User: The target is a DUF1801 domain-containing protein from the Bacteroidota/Chlorobiota group.

Target sequence: MNYSKAVSDYINFAPSDQFEILETLRKLIHTNVKNVSEAIKWNMPVFSNPKNFCYLQSTKNHVTLGFYNPERINDSANLLEGTGKVMKHVKIKSKDEINTELFSKWLKIVSS

Starting nanobody: QVQLQESGGGLVQAGGSLRLSCAASGTTVSISHVGWYRQAPGKERELVAGINLAGGLRYADSVKGRFTISRDNAKNTVYLQMNSLKPEDTAVYYCAVLRFFSGEESGYYLYWGQGTQVTVSS

This is the structural model for those sequences.
């Protein structure tokens, strides 16, 4: 896994209740997408291959998993939030809210 | 230029308390990720406590309930209150400030103080 030190440092400073969420999502991203690059852009982890396809953000009350080019995602359950065409996201407040199967499908779609 | 100056270390008996201070200049702690790391002889530097950009608190499992991180934005200073100290807390403690550049081309700086020795005797 091509983990960058900057993203590792970002996650290490995250609140204790968000640390496991961020680590789980980071691993999920690298597991489902080949040749992932990580960087901090706009004060948050951004993942690319080679274009940006998703991001993570620690906020006060939740972790955000965001997706670039979300129009390619078939979100029949309307779980994605945001009004723009460029990016949409989901909010994750606990490890139990990580839908591994669904998020793996979405990550593969937005990175292809 | 960023400078971080730690103070408050020293020798203390087990069960005692110390309060570490980190005065920052050249950066603003209220809009940075800030924290304390420690390094015992022969070991890797580890994060002890942190406050991230969103204001969330991070503690290593080994110090939860005993250590409290805080900051005073008016004094641009970060603190670590260390209670119920144990010999295994003996280390050099480093203040850290993590600052990311805003924008597309990424840049980040991780700044360190020179460290302050904490020695806990049994």
């Amino acid at each position: 896994m091509n983990y960058s030190k900057a993203v590792s440092d970002y996650i290490n400073f995250a609140p204790s209740d968000q640390f496991e969420i961020l680590e789980t999502l980071r691993k999920l991203i690298h597991t489902n997408v080949k040749n992932v690059s990580e960087a901090i852009k706009w004060n948050m982890p951004v993942f690319s291959n080679p274009k940006n396809f998703c991001y993570l953000q620690s906020t006060k009350n939740h972790v955000t998993l965001g997706f670039y080019n979300p129009e390619r995602i078939n979100d029949s359950a309307n779980l994605l939030e945001g009004t723009g065409k460029v990016m949409k996201h989901v909010k994750i407040k606990s490890k139990d809210e990580i839908n591994t199967e669904l998020f793996s499908k979405w990550l593969k779609i937005v990175s292809s | 230029q960023v400078q971080l100056q730690e103070s408050g270390g020293g020798l203390v008996q087990a069960g005692g308390s110390l309060r570490l201070s980190c005065a920052a200049s050249g950066t603003t702690v209220s809009i940075s990720h800030v924290g304390w790391y420690r390094q015992a002889p022969g070991k890797e530097r580890e994060l002890v406590a942190g406050i991230n950009l969103a204001g969330g608190l991070r503690y290593a499992d080994s110090v939860k309930g005993r250590f409290t991180i805080s900051r005073d934005n008016a004094k641009n200073t970060v603190y670590l209150q260390m209670n119920s100290l144990k010999p295994e807390d003996t280390a050099v403690y480093y203040c850290a400030v993590l600052r990311f550049f805003s924008g597309e081309e990424s840049g980040y700086y991780l700044y360190w103080g020179q460290g302050t020795q904490v020695t806990v005797s049994s």

All structures and binding outcomes here are computed, not measured.

The first candidate makes the changes F100I and L110P in the binder's CDR3. How does it fare?

Expert: Binder Phe100 rests against target Tyr10 and Ile40, while Leu110 grazes target Lys5 and Asp9. The pair is predicted to be harmful, so the starting design remains the incumbent. Ile100 meets target Asn43 instead, and Pro110 has no stable contact. Losing the ring's packing may be the cost, though proline could also strain the backbone.

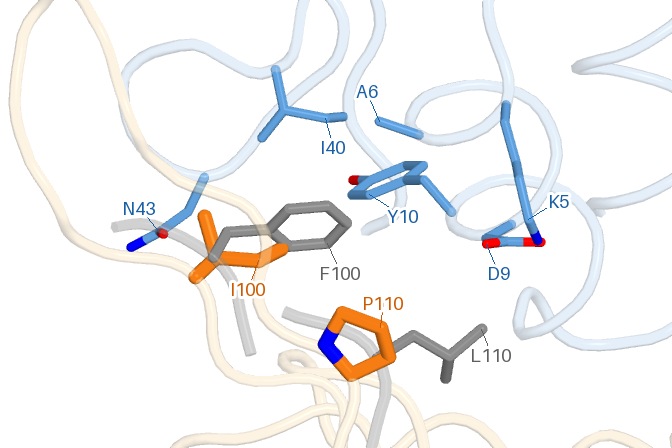
F100I and L110P near target Tyr10, Ile40 and Asp9, with old side chains gray, new ones orange and target residues blue. Throughout, dashed lines are the polar contacts of just the one model drawn; the text counts only contacts that most of the models share.

User: What about V34M with A54E?

Expert: Val34 in the binder's CDR1 brushes target Phe13, and Ala54 in CDR2 sits against target Thr59. The modelled interaction gets weaker. Both new residues keep the same partners, so the contacts do not explain the decline.

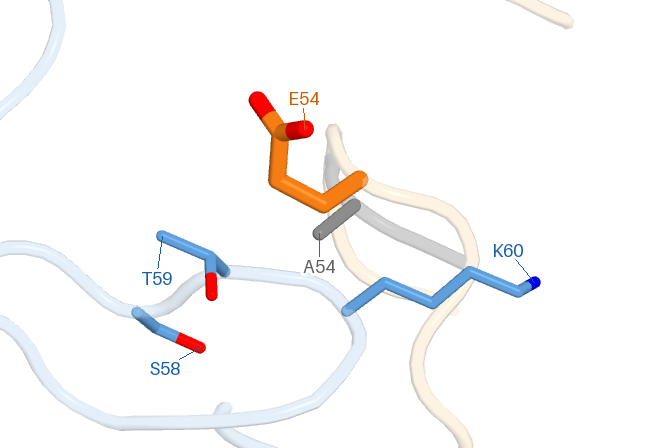
A54E beside target Ser58, Thr59 and Lys60.

User: How do R58G and S102A do?

Expert: Binder Arg58, in CDR2, hydrogen-bonds to the target's Asn12 backbone and lies against its Ala14, Pro15 and Phe19. Ser102 in CDR3 only skims target Asn43. This candidate comes out far behind in the prediction, with no reliable placement on the target. Removing arginine's long side chain is the likelier cause, although the changes are not tested separately.

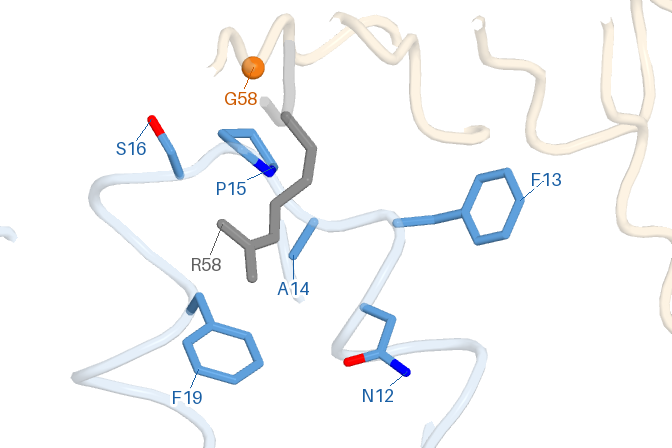
R58G with target Asn12, Ala14, Pro15 and Phe19.

User: And L110F alone?

Expert: Binder Leu110 makes only glancing contact with target Lys5 and Asp9. The change is expected to enhance affinity, and this candidate becomes the incumbent. Phe110 packs against target Asp9 and Phe13, probably because its larger ring reaches surface that leucine leaves uncovered.

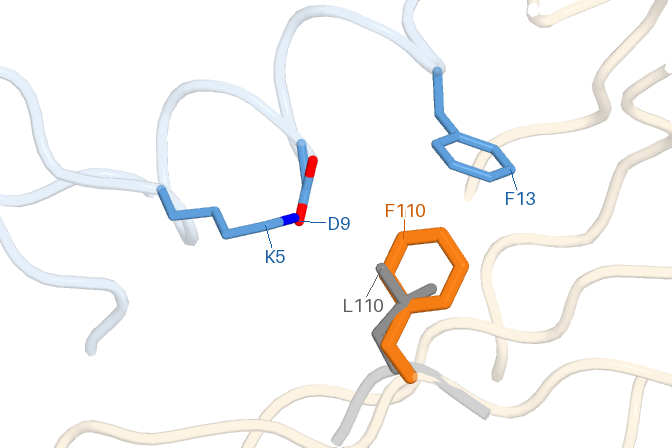
L110F beside target Lys5, Asp9 and Phe13.

User: What does F100Y do?

Expert: In the incumbent, Phe100 nestles among target Ala6, Tyr10 and Ile40. The modelled interface deteriorates sharply, and no dependable bound arrangement emerges. Tyrosine adds only a hydroxyl, which may be hard to accommodate in this particular design, but there are no contacts to confirm that.

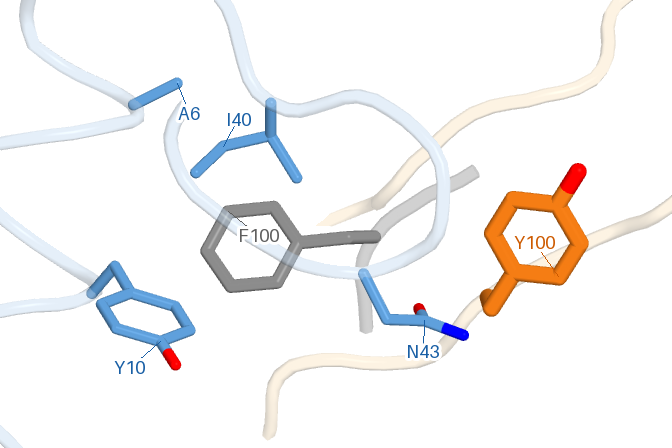
F100Y laid onto the earlier design's pose, near target Ala6, Tyr10 and Ile40.

User: What happens with I51S and G103R?

Expert: Binder Ile51, in CDR2, lightly touches target Phe13, and Gly103 in CDR3 shares a backbone hydrogen bond with target Trp42. Together the changes are expected to reduce affinity. Arg103 loses that bond and merely grazes target Lys41 and Trp42. Ser51 has no lasting contact, and the binder's framework Leu47 comes off target Phe13. Glycine may permit a backbone shape that arginine disfavors, while serine may give CDR2 less internal support.

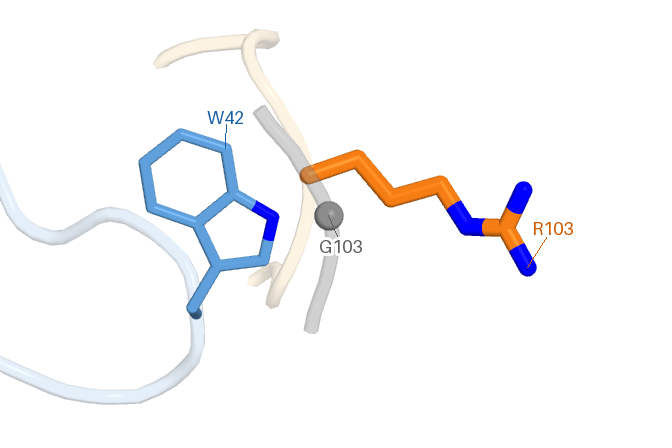
G103R next to target Trp42.

User: How about R58L?

Expert: The incumbent's Arg58 hydrogen-bonds to the target backbone at Asn12 and Ala14 and leans on target Ser16 and Phe19. Leucine is predicted to be very harmful, leaving the binder's position uncertain. It offers hydrophobic bulk but no side-chain hydrogen bonds, which suggests that arginine's reach and polar tip matter here.

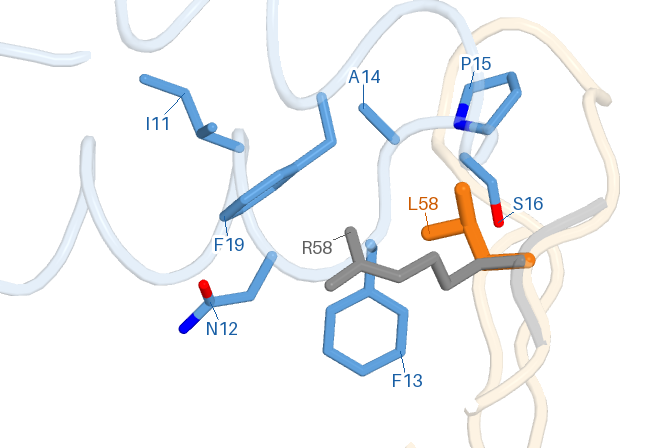
R58L laid onto the earlier design's pose, near target Asn12, Ala14, Ser16 and Phe19.

User: And V34L combined with R58I?

Expert: Binder Val34 sits at the edge of target Phe13, while Arg58 holds the target backbone at Asn12 and Ala14. The modelled interaction gets much weaker, and the complex cannot be placed with confidence. Isoleucine cannot supply arginine's hydrogen bonds either, which could account for the result without any effect from Leu34.

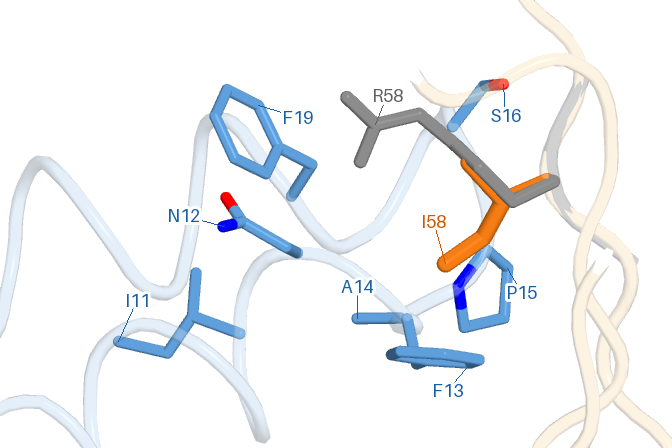
R58I laid onto the earlier design's pose, near target Asn12, Ala14 and Phe19.

User: What is the prediction for Y108V?

Expert: Tyr108 in the binder's CDR3 lies against target Ala6 and hydrogen-bonds to target Asp9. The change is expected to reduce affinity greatly. Val108 touches Asp9 but cannot bond to it through its side chain. Binder Ser106 gains contact with target Ala39, but binder Asn52, Leu98 and Phe110 lose their packing on target Ala14, Asp9 and Phe13, respectively. Tyrosine thus seems to steady the wider interface.

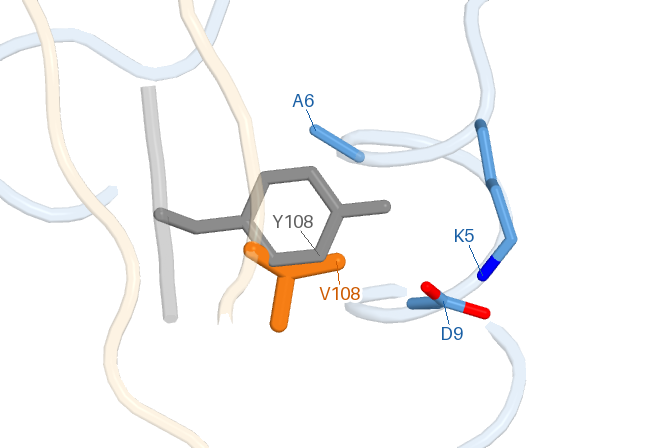
Y108V with target Lys5, Ala6 and Asp9.

User: What of S102Y with Y108W?

Expert: Binder Ser102 skims target Trp42 and Asn43, and Tyr108 engages target Ala6 and Asp9. In the prediction this pair falls far behind, without a trustworthy pose. Tryptophan is aromatic but larger and lacks the hydroxyl, so it may fit poorly beside Asp9. The bulk of Tyr102 could also contribute.

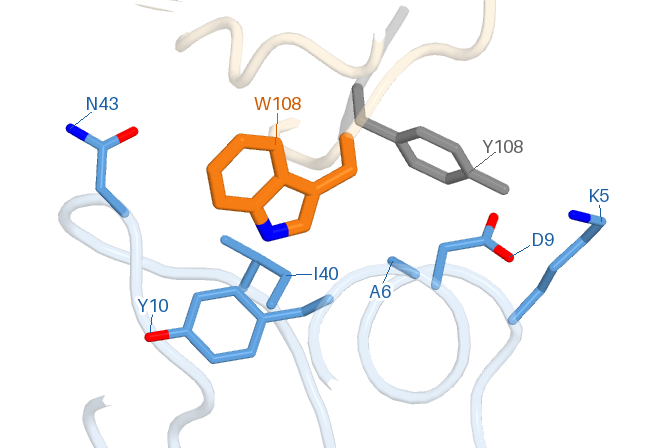
Y108W laid onto the earlier design's pose, near target Lys5, Ala6 and Asp9.

User: How does a candidate with F101P and E104P compare?

Expert: Both lie in the binder's CDR3, where Phe101 hardly reaches target Trp42 and Asn43, and Glu104 rests on that same tryptophan. The modelled interface improves, so both prolines join Phe110 in the incumbent. Pro101 makes a backbone hydrogen bond with target Asn43, and Pro104 keeps the Trp42 contact. Binder Ser106 also gains packing on target Lys41, as does Tyr108 on target Asp9. The prolines may stiffen the loop in a suitable shape, though neither can be credited alone.

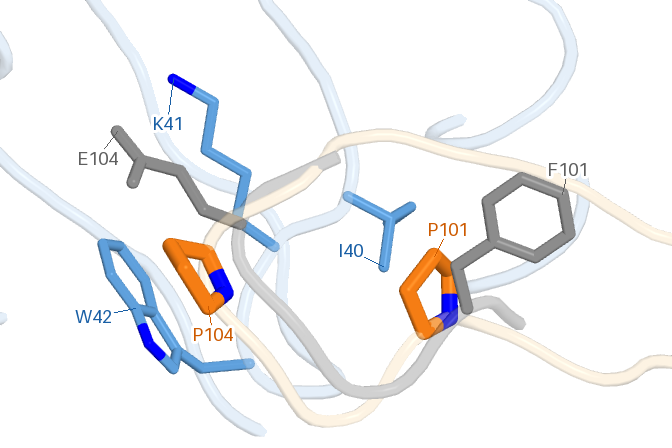
F101P and E104P near target Ile40, Lys41 and Trp42.

User: What about F100I together with Y108F?

Expert: Binder Phe100 contacts target Ala6, Tyr10 and Ile40. Tyr108 presses against target Ala6 and Asp9, hydrogen-bonding to the latter. These changes are predicted to be strongly harmful. Ile100 again trades the ring's partners for target Asn43, while Phe108 keeps its packing but loses the hydrogen bond. Both losses plausibly count, and a new contact between binder Arg58 and target Ala14 does not make up for them.

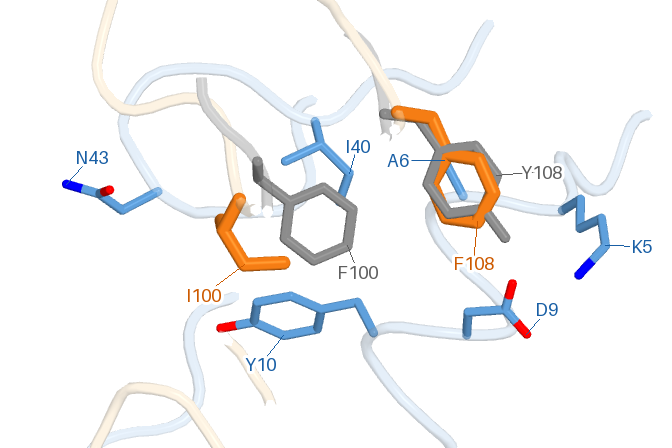
F100I and Y108F among target Ala6, Asp9, Tyr10, Ile40 and Asn43.

User: And H33M with F100Y?

Expert: His33 in the binder's CDR1 lies against target Tyr10 and Phe13, and Phe100 against target Ala6, Tyr10 and Ile40. This candidate comes out ahead in the prediction and becomes the incumbent. Both new residues keep those partners, and Tyr100 adds hydrogen bonds to the target backbone at Ala6 and Tyr10. Binder Arg58 gains packing on target Phe13 and Ala14, and Pro101 on target Ile40, although Phe110 loses its hold on target Asp9 and Phe13.

F100Y alone is predicted to be very harmful in the earlier design, so context evidently matters. Flexible Met33 may make room for the hydroxyl, or the prolines now present may position it better.

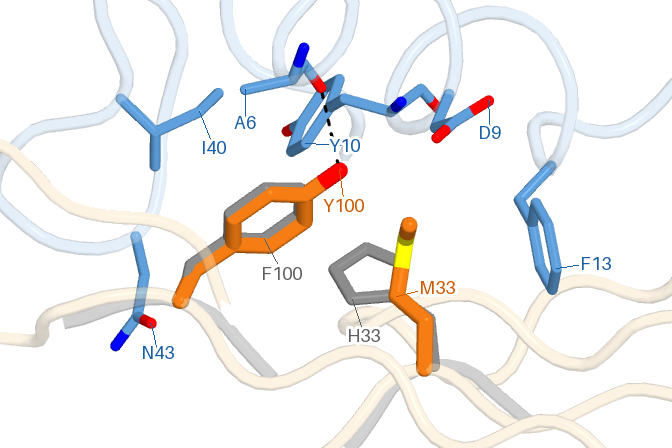
H33M and F100Y with target Ala6, Tyr10, Phe13 and Ile40.

User: What follows from G35L and Y100L?

Expert: Binder Gly35, in CDR1, just reaches target Phe13. Tyr100 fits among target Ala6, Tyr10 and Ile40 and bonds to the helix backbone. The modelled interaction becomes far weaker, with no convincing pose. Leu100 has neither ring nor hydroxyl, and Leu35 may crowd target Phe13, so either could be responsible.

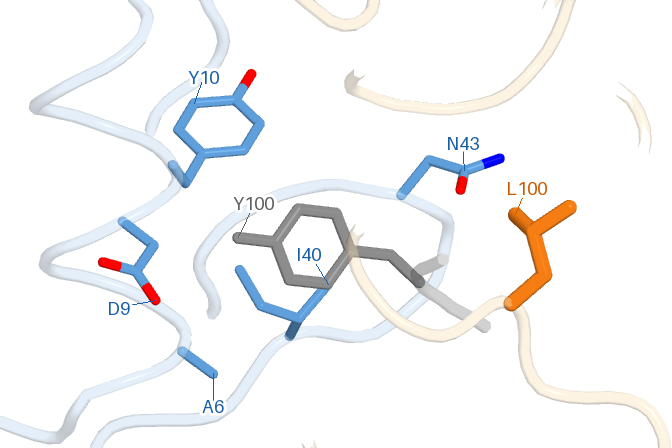
Y100L laid onto the earlier design's pose, near target Ala6, Tyr10 and Ile40.

User: How does S106N fare?

Expert: Ser106 in the binder's CDR3 sits against target Lys41. The change is predicted to be harmless but brings no clear gain, so the incumbent keeps serine. Asn106 contacts target Ala39 instead, suggesting that either small polar residue can find a place along this strand.

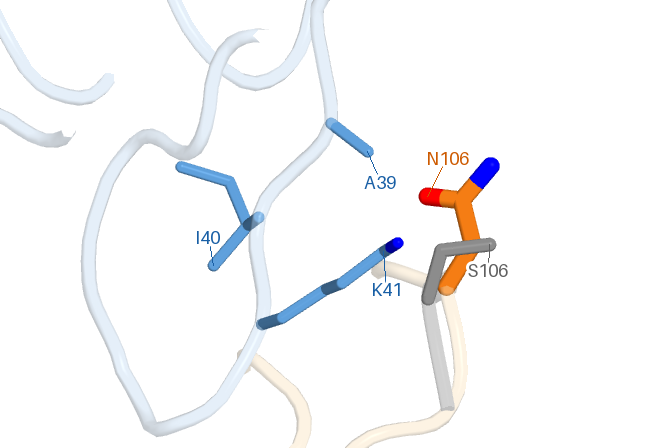
S106N beside target Ala39, Ile40 and Lys41.

User: What about Y100F with S102R?

Expert: Binder Tyr100 has its ring packing and its bonds to target Ala6 and Tyr10, while Ser102 grazes target Trp42 and Asn43. The candidate comes out about level in the prediction, and the incumbent stays. Phe100 retains the packing without the bonds, Arg102 remains peripheral, and binder Lys64 gains a hydrogen bond to target Ser16. The ring may matter more than the hydroxyl, though compensation elsewhere could mask a loss.

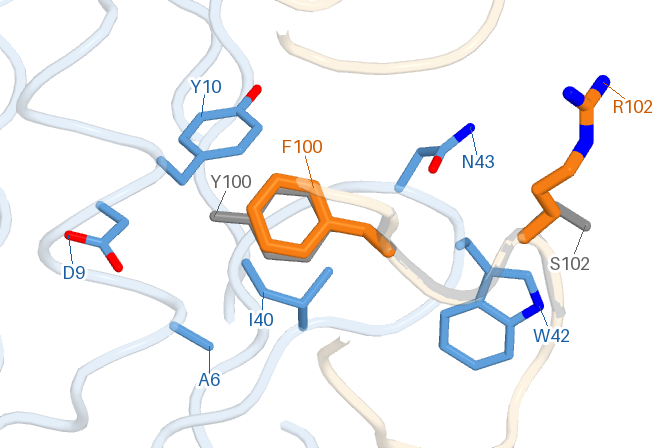
Y100F and S102R near target Ala6, Tyr10, Ile40, Trp42 and Asn43.

User: And L53F with Y108R?

Expert: Leu53 in the binder's CDR2 touches target Asn43. Tyr108 lies along target Lys5, Ala6 and Asp9 and hydrogen-bonds to that aspartate. The modelled interface deteriorates, so neither change is kept. Phe53 adds contact with target Tyr10, and Arg108 forms a salt bridge with target Asp9 while still touching Lys5 and Ala6. However, binder Leu98 leaves target Phe13, and Pro101 loses its packing on target Ile40 and a backbone bond with target Trp42. The local gains may come at the price of displacing CDR3.

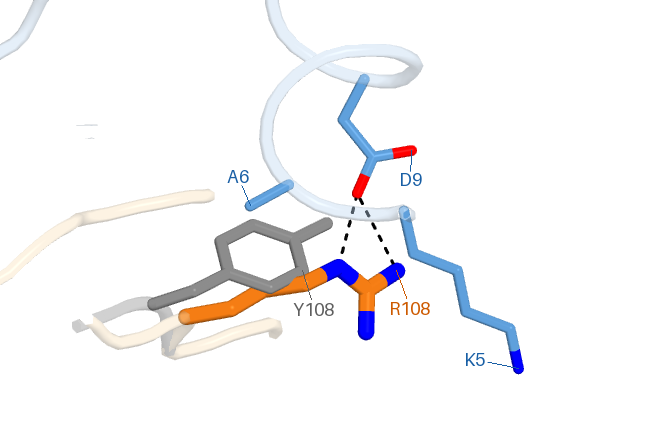
Y108R with target Lys5, Ala6 and Asp9.

User: Which design is best overall?

Expert: The incumbent carrying H33M, F100Y, F101P, E104P and L110F comes out far ahead of the start in the prediction, and its interface is modelled with confidence.

Its sequence: QVQLQESGGGLVQAGGSLRLSCAASGTTVSISMVGWYRQAPGKERELVAGINLAGGLRYADSVKGRFTISRDNAKNTVYLQMNSLKPEDTAVYYCAVLRYPSGPESGYYFYWGQGTQVTVSS

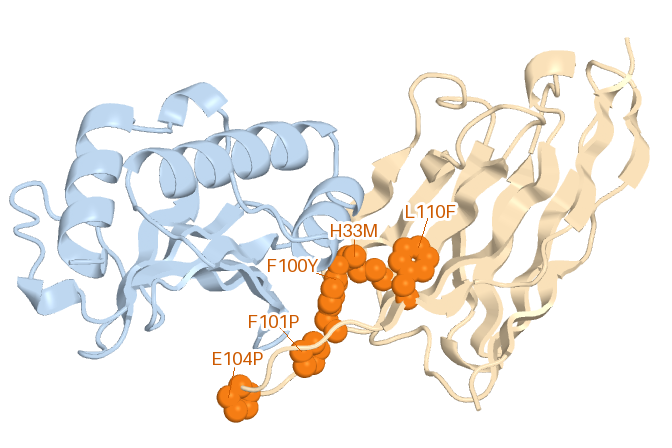
The whole final complex, with the target pale blue, the binder pale orange and side chains that differ from the start as orange spheres.

User: What does this target want from a binder?

Expert: The predictions favor hydrophobic cover for the target's helix, with binder Met33, Tyr37, Leu47 and Leu98 gathered around target Phe13. They favor arginine at binder position 58, reaching the target backbone at Asn12 and Ala14, and tyrosine at 108, combining packing with a hydrogen bond to target Asp9. Binder position 100 does best with an aromatic ring against target Ala6, Tyr10 and Ile40, either phenylalanine or, in suitable surroundings, tyrosine. Along target Trp42 and Asn43, the preference is for backbone pairing by a loop with Pro101, Gly103 and Pro104. Binder position 106 accepts serine or asparagine, and Phe110 is predicted to help when introduced, although its packing does not persist.

The predictions disfavor leucine at binder position 58 and valine at 108. With less certainty, because these changes come in pairs, they also argue against the other replacements tried at those two positions, aliphatic residues at 100, and bulky side chains in place of binder Gly35 or Gly103.